Q: The target is a cyclase from the Terrabacteria group, possibly a single domain of it: MTFMLTRIQVGDYDAWKPMFDKDEPGARGSAKGYRILRSVDNPGEVTLLIEFASVDDAKVGRERLLASGVLDRFADKDLPKIVEEAEAHTY

The starting minibinder is: SNSEEEEEEDEESTLRILMSIMRDILQGNNDNRLESMYRYAREVLEENEDVGPELIEEMRELLRELMRRIEEAEEEEQQ

Folding the sequences together gives this model.
Amino acid sequence: MTFMLTRIQVGDYDAWKPMFDKDEPGARGSAKGYRILRSVDNPGEVTLLIEFASVDDAKVGRERLLASGVLDRFADKDLPKIVEEAEAHTY
Amino acid sequence: SNSEEEEEEDEESTLRILMSIMRDILQGNNDNRLESMYRYAREVLEENEDVGPELIEEMRELLRELMRRIEEAEEEEQQ
Repeated sequence: MTFMLTRIQVGDYDAWKPMFDKDEPGARGSAKGYRILRSVDNPGEVTLLIEFASVDDAKVGRERLLASGVLDRFADKDLPKIVEEAEAHTY
Repeated sequence: SNSEEEEEEDEESTLRILMSIMRDILQGNNDNRLESMYRYAREVLEENEDVGPELIEEMRELLRELMRRIEEAEEEEQQ
């Protein structure tokens, strides 16, 4: 599985979520799905896992996101990384 | 084993992806993020000095076209 992984301090989650859903950059155009993870100790901090079919698809999504400037307003963030699942296990 | 080769291939791949996105935007008539695209594309070009001169020139041509589109949008606001 290939993911684009992004951490952002968005502040007000409910105010941010409509912007995420809209996907004006088209960053999720080829995505298979996503998970939004919220920090328990800092609920305004989200971690996004956007699944793609390939690394190449994830690279296109990443470039659309970065070029759009939508992340520029967030000072506290990690820029998008492309990662592959190395292992998944259930206990 | 060839991390320098992989980095150069990644740099070229990033530029080609971005150029494809720029071409898509330039073919469309309505994109509200032209200035962000221009700034980002300039930064990417400046950070990837090791790509070949043909690719650099193609990117510069797209940047010139993007700037013309930005100037056209500014003229429409004045009218």

A: Every structure here, and every gain, loss or lack of change, is calculated rather than measured.

Q: The binder's loop residue R33 forms a salt bridge with target E24, and touches S68 while hydrogen bonding to its backbone. What does R33F do?

A: It is predicted to stabilize the complex and becomes the incumbent. F33 lies against target E24, P25, S68 and V70. Covering the nonpolar proline and valine probably outweighs the lost polar bonds.

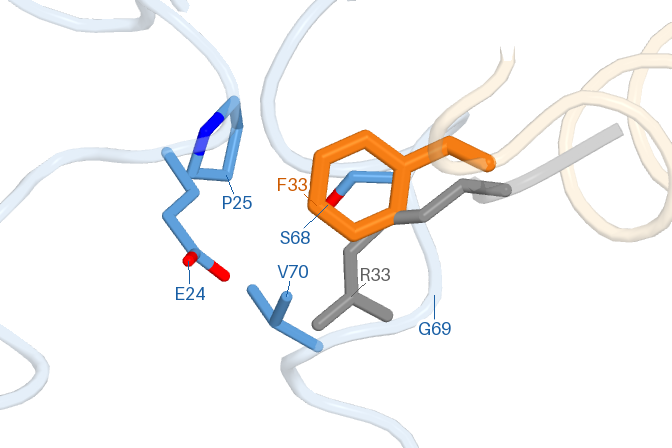
R33F near target E24, P25, S68, G69 and V70, with the old side chain gray, the new one orange and the target blue. In every panel, a dashed line is a polar contact in that particular model; only those that persist from model to model count as bonds in the text.

Q: Binder I21, in helix 1, rests on target E63 and R64. Y40, in helix 2, hydrogen bonds to target E63 and touches L66 and A67. What about I21K+Y40V?

A: The pair is computed to be strongly unfavorable, with no reliable placement of the binder. Lysine may repel target R64, and valine cannot supply tyrosine's hydrogen bond, but the effects cannot be separated.

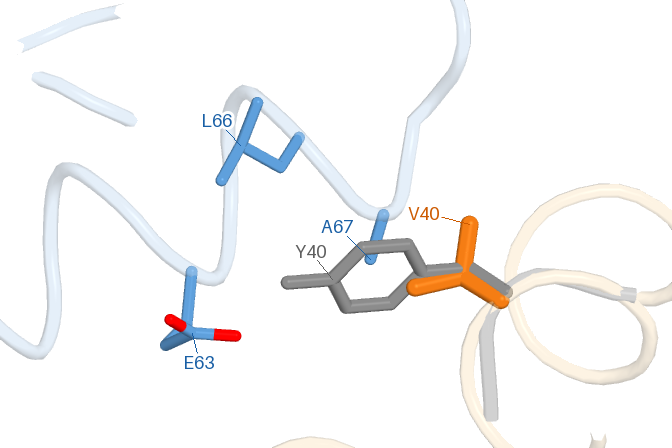
Y40V laid onto the earlier pose, beside target E63, L66 and A67.

Q: Binder I17, in helix 1, sits against target K59, V60 and E63. How does I17F fare?

A: It is predicted to destabilize the complex greatly, leaving the docking uncertain. A rigid ring may be too bulky where the helices meet.

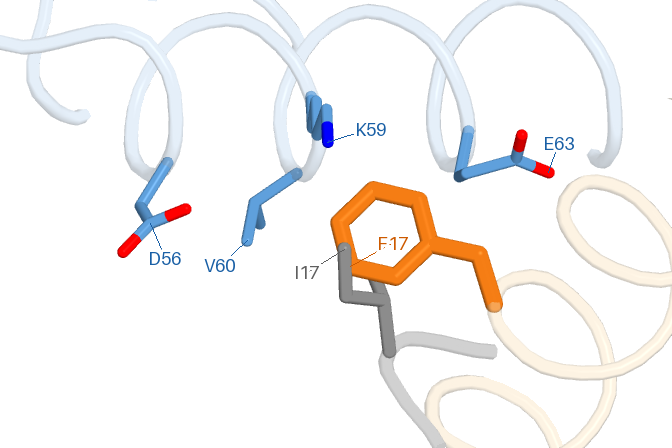
I17F with target D56, K59, V60 and E63.

Q: And D24L, where the helix 1 aspartate forms a salt bridge with target R64?

A: This is computed to be highly unfavorable. The binder shifts, and L24 only grazes R64. Leucine may be poorly suited beside that charged group.

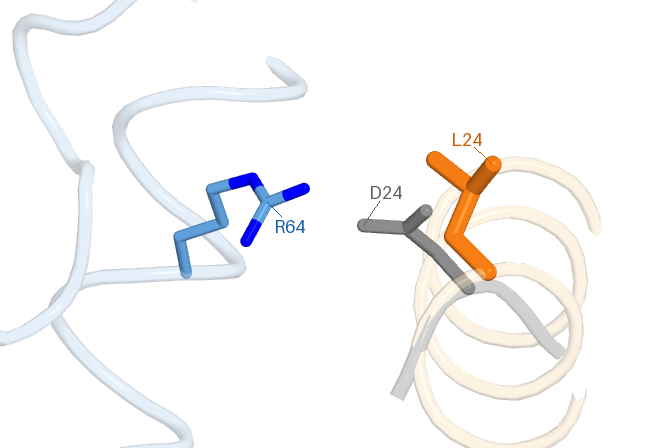
D24L beside target R64.

Q: Its neighbor I25 has no lasting target contact. What comes of I25R?

A: The variant is predicted to stabilize the complex and replaces the incumbent. R25 makes no lasting contact either, while binder D24 loses its salt bridge and M37 its packing against target A67. The contacts don't explain the gain, but they suggest that the bridge is dispensable.

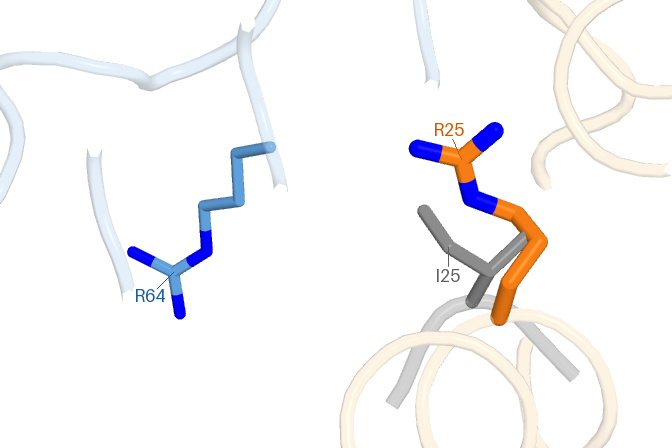
I25R with target R64.

Q: In helix 1, L18 brushes target A67, and I21 rests on target E63 and R64. What of L18F+I21V?

A: Together they are computed to be very unfavorable, and no dependable arrangement emerges. Phenylalanine could crowd the interface, or valine could leave a gap.

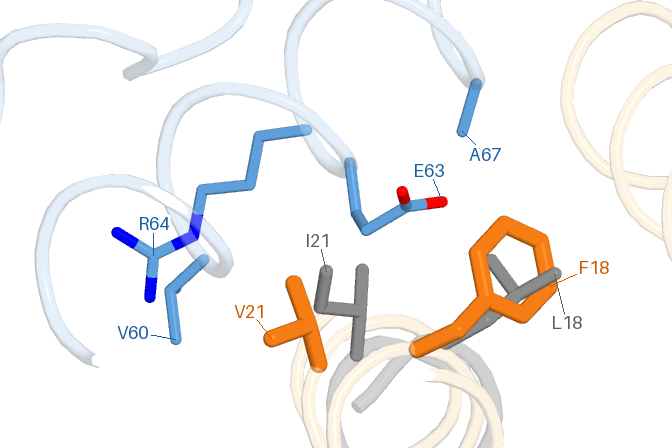
L18F+I21V laid onto the earlier pose, with target V60, E63, R64 and A67.

Q: Binder S36, in helix 2, lightly touches target A67, S68 and G69. What happens with S36G?

A: It is predicted to destabilize the complex severely. G36 keeps those faint contacts, but binder F33 loses target P25. Glycine's flexibility may loosen the helix and the preceding loop.

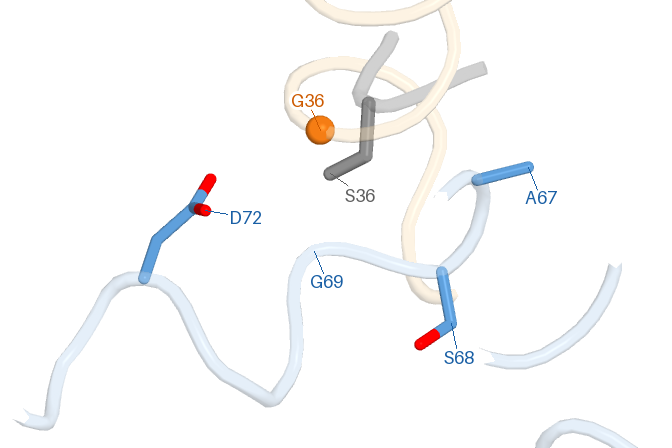
S36G near target A67, S68, G69 and D72.

Q: L45, in binder helix 2, has no persistent contact with the target. How about L45Y?

A: The computed effect is strongly unfavorable, and the binder's position becomes uncertain. No interface contact explains this; the larger ring may disturb the binder's own fold.

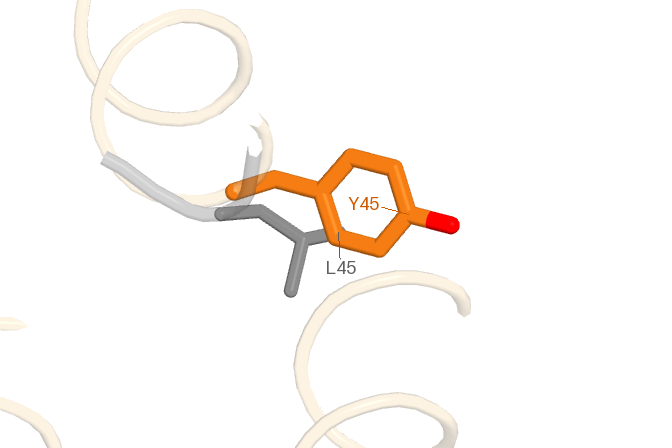
L45Y laid onto the earlier pose, with no target residue close enough to draw.

Q: What does I21T do, given the isoleucine's contacts with target E63 and R64?

A: A large destabilization of the complex is predicted, with no trustworthy docking. Shorter and more polar, threonine probably covers the carbon stems of those charged side chains poorly.

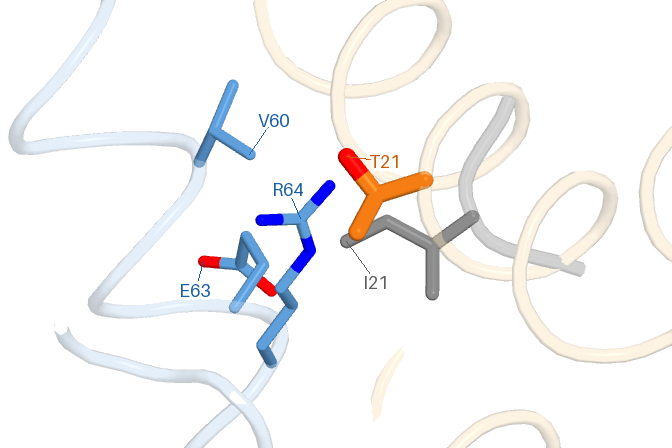
I21T laid onto the earlier pose, near target V60, E63 and R64.

Q: Binder I21 still touches target E63 and R64, while M37, in helix 2, shares a backbone-to-backbone hydrogen bond with target A67. What about I21L+M37Y?

A: This variant is computed to be favorable and takes over as incumbent. L21 retains both contacts, and Y37 keeps the backbone bond while also pressing against A67. Binder S36 gains a hydrogen bond to A67's backbone. The helices may seat more snugly, though this variant cannot assign credit to either mutation.

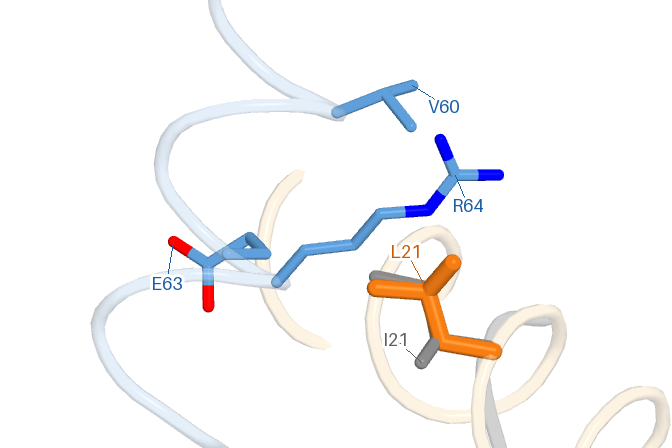
I21L with target V60, E63 and R64.

Q: With binder Y37 both bonding to and resting on target A67, how does Y37A do?

A: It is predicted to destabilize the complex sharply, and the binding arrangement is no longer clear. Alanine retains the backbone atoms, so side-chain bulk seems to matter, whether methionine's or tyrosine's.

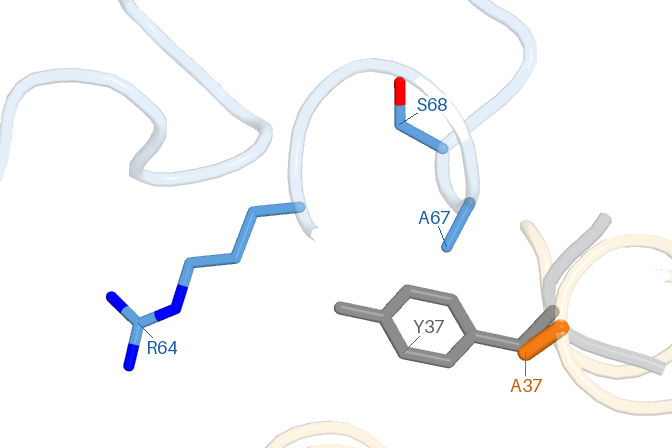
Y37A near target R64, A67 and S68.

Q: Neither E8 nor S20, in binder helix 1, keeps a target contact. What about E8L+S20Q?

A: The pair is computed to be about neutral, so the incumbent stays. Neither new side chain engages the target steadily, which probably explains the tolerance.

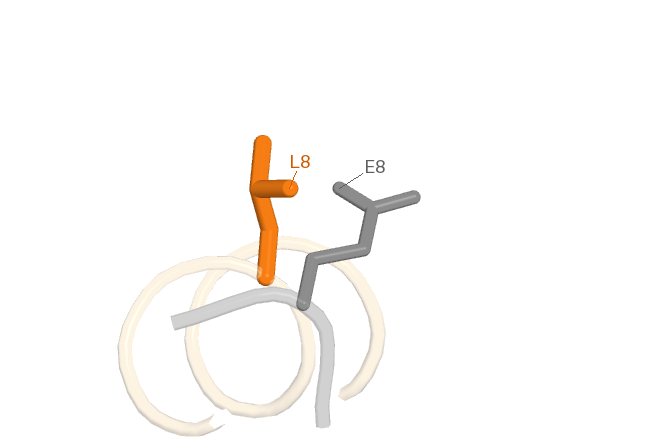
E8L from the paired variant, with no target residue close enough to draw.

Q: And E8L alone, at that same noncontacting position?

A: Predicted stability is essentially unchanged. L8 remains away from the target, and the two variants together suggest that S20Q also does little.

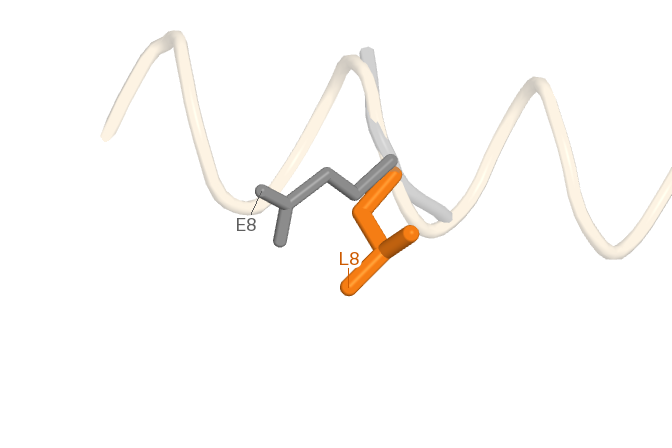
E8L alone, with no target residue close enough to draw.

Q: Binder Y40 hydrogen bonds to target E63 and lies against E63, L66 and A67. What is the effect of Y40M?

A: It is computed to be highly unfavorable, with the docking left in doubt. Methionine is hydrophobic but, like valine, lacks both the flat ring and the hydroxyl. Either may be what matters.

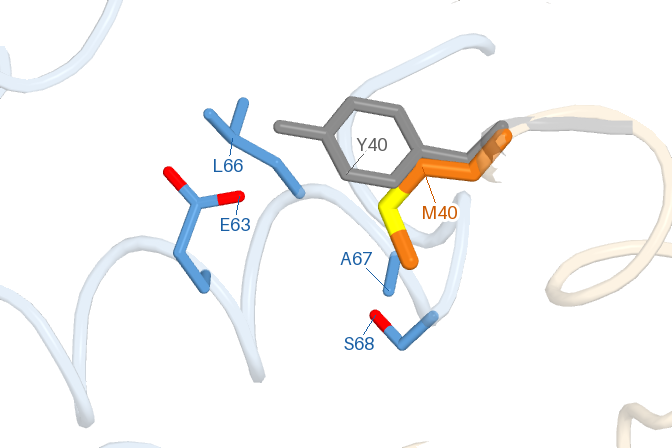
Y40M laid onto the earlier pose, with target E63, L66, A67 and S68.

Q: R39, in binder helix 2, makes no consistent target contact. What does R39K do?

A: Little change is predicted, and the incumbent stands. K39 just skims target D72; keeping the charge at a peripheral position probably disturbs little.

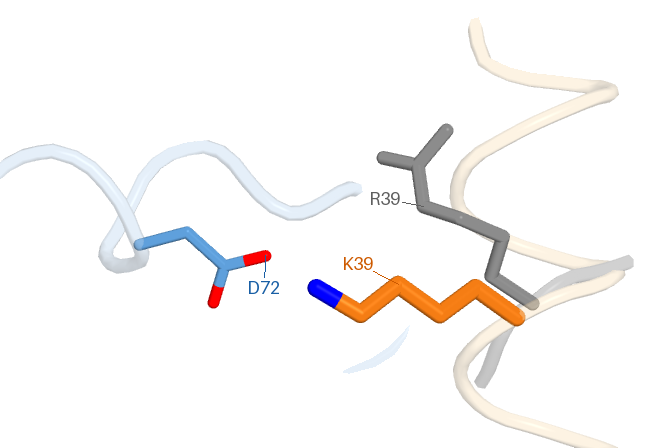
R39K beside target D72.

Q: Binder L21 rests on target E63 and R64. What happens with L21I?

A: The reversal is predicted to destabilize the complex. I21 touches the same residues and binder Y37 gains contact with target S68, but S36 loses its hydrogen bond to target A67. This isolates a benefit of leucine when Y37 is present, perhaps because branching farther from the backbone lets the helices settle better.

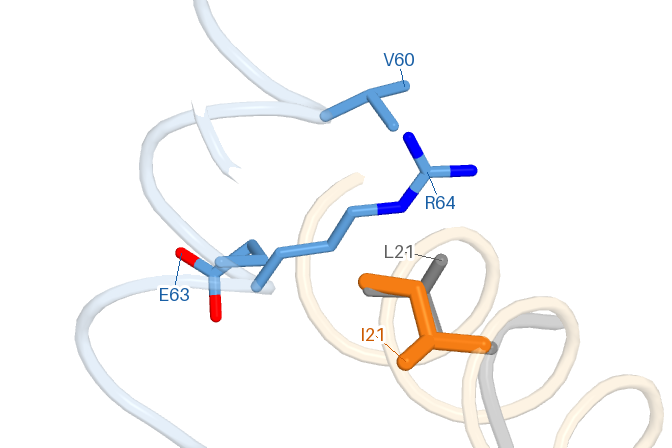
L21I with target V60, E63 and R64.

Q: Which design is best overall?

A: The incumbent carrying I21L+I25R+R33F+M37Y is computed to be far more favorable than the start, with a confidently predicted interface. Its sequence is: SNSEEEEEEDEESTLRILMSLMRDRLQGNNDNFLESYYRYAREVLEENEDVGPELIEEMRELLRELMRRIEEAEEEEQQ

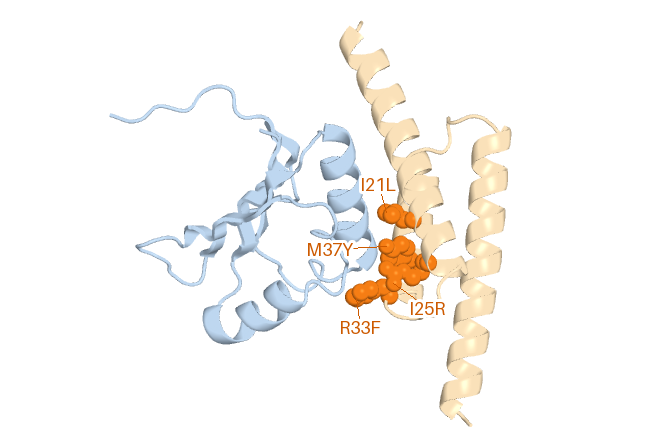
The final complex, with the target pale blue, the binder pale orange and side chains that differ from the start as orange spheres.

Q: What does this target want from a binder?

A: The predictions favor nonpolar side chains fitted along the target helix from K59 to S68, supported by polar bonds. On binder helix 1, they favor isoleucine over phenylalanine at 17, against target K59, V60 and E63, and leucine at 21, against target E63 and R64. Binder D10 adds a modelled salt bridge to target K59, though no variant tests it. In the binder's loop, phenylalanine at 33 covers target E24, P25, S68 and V70.

On helix 2, the preferences are serine at 36, bonding to the backbone of target A67 and S68; a large residue at 37, against target A67; and tyrosine at 40, bonding to target E63 while covering L66 and A67. Arginine at binder position 25 is favored for unclear reasons, while 8, 20 and 39 tolerate the mutations tried.

The predictions argue against a short polar residue at binder position 21, leucine at 24, glycine at 36, alanine at 37, replacing Y40 with methionine, and extra bulk at 17 or even at 45, away from the interface.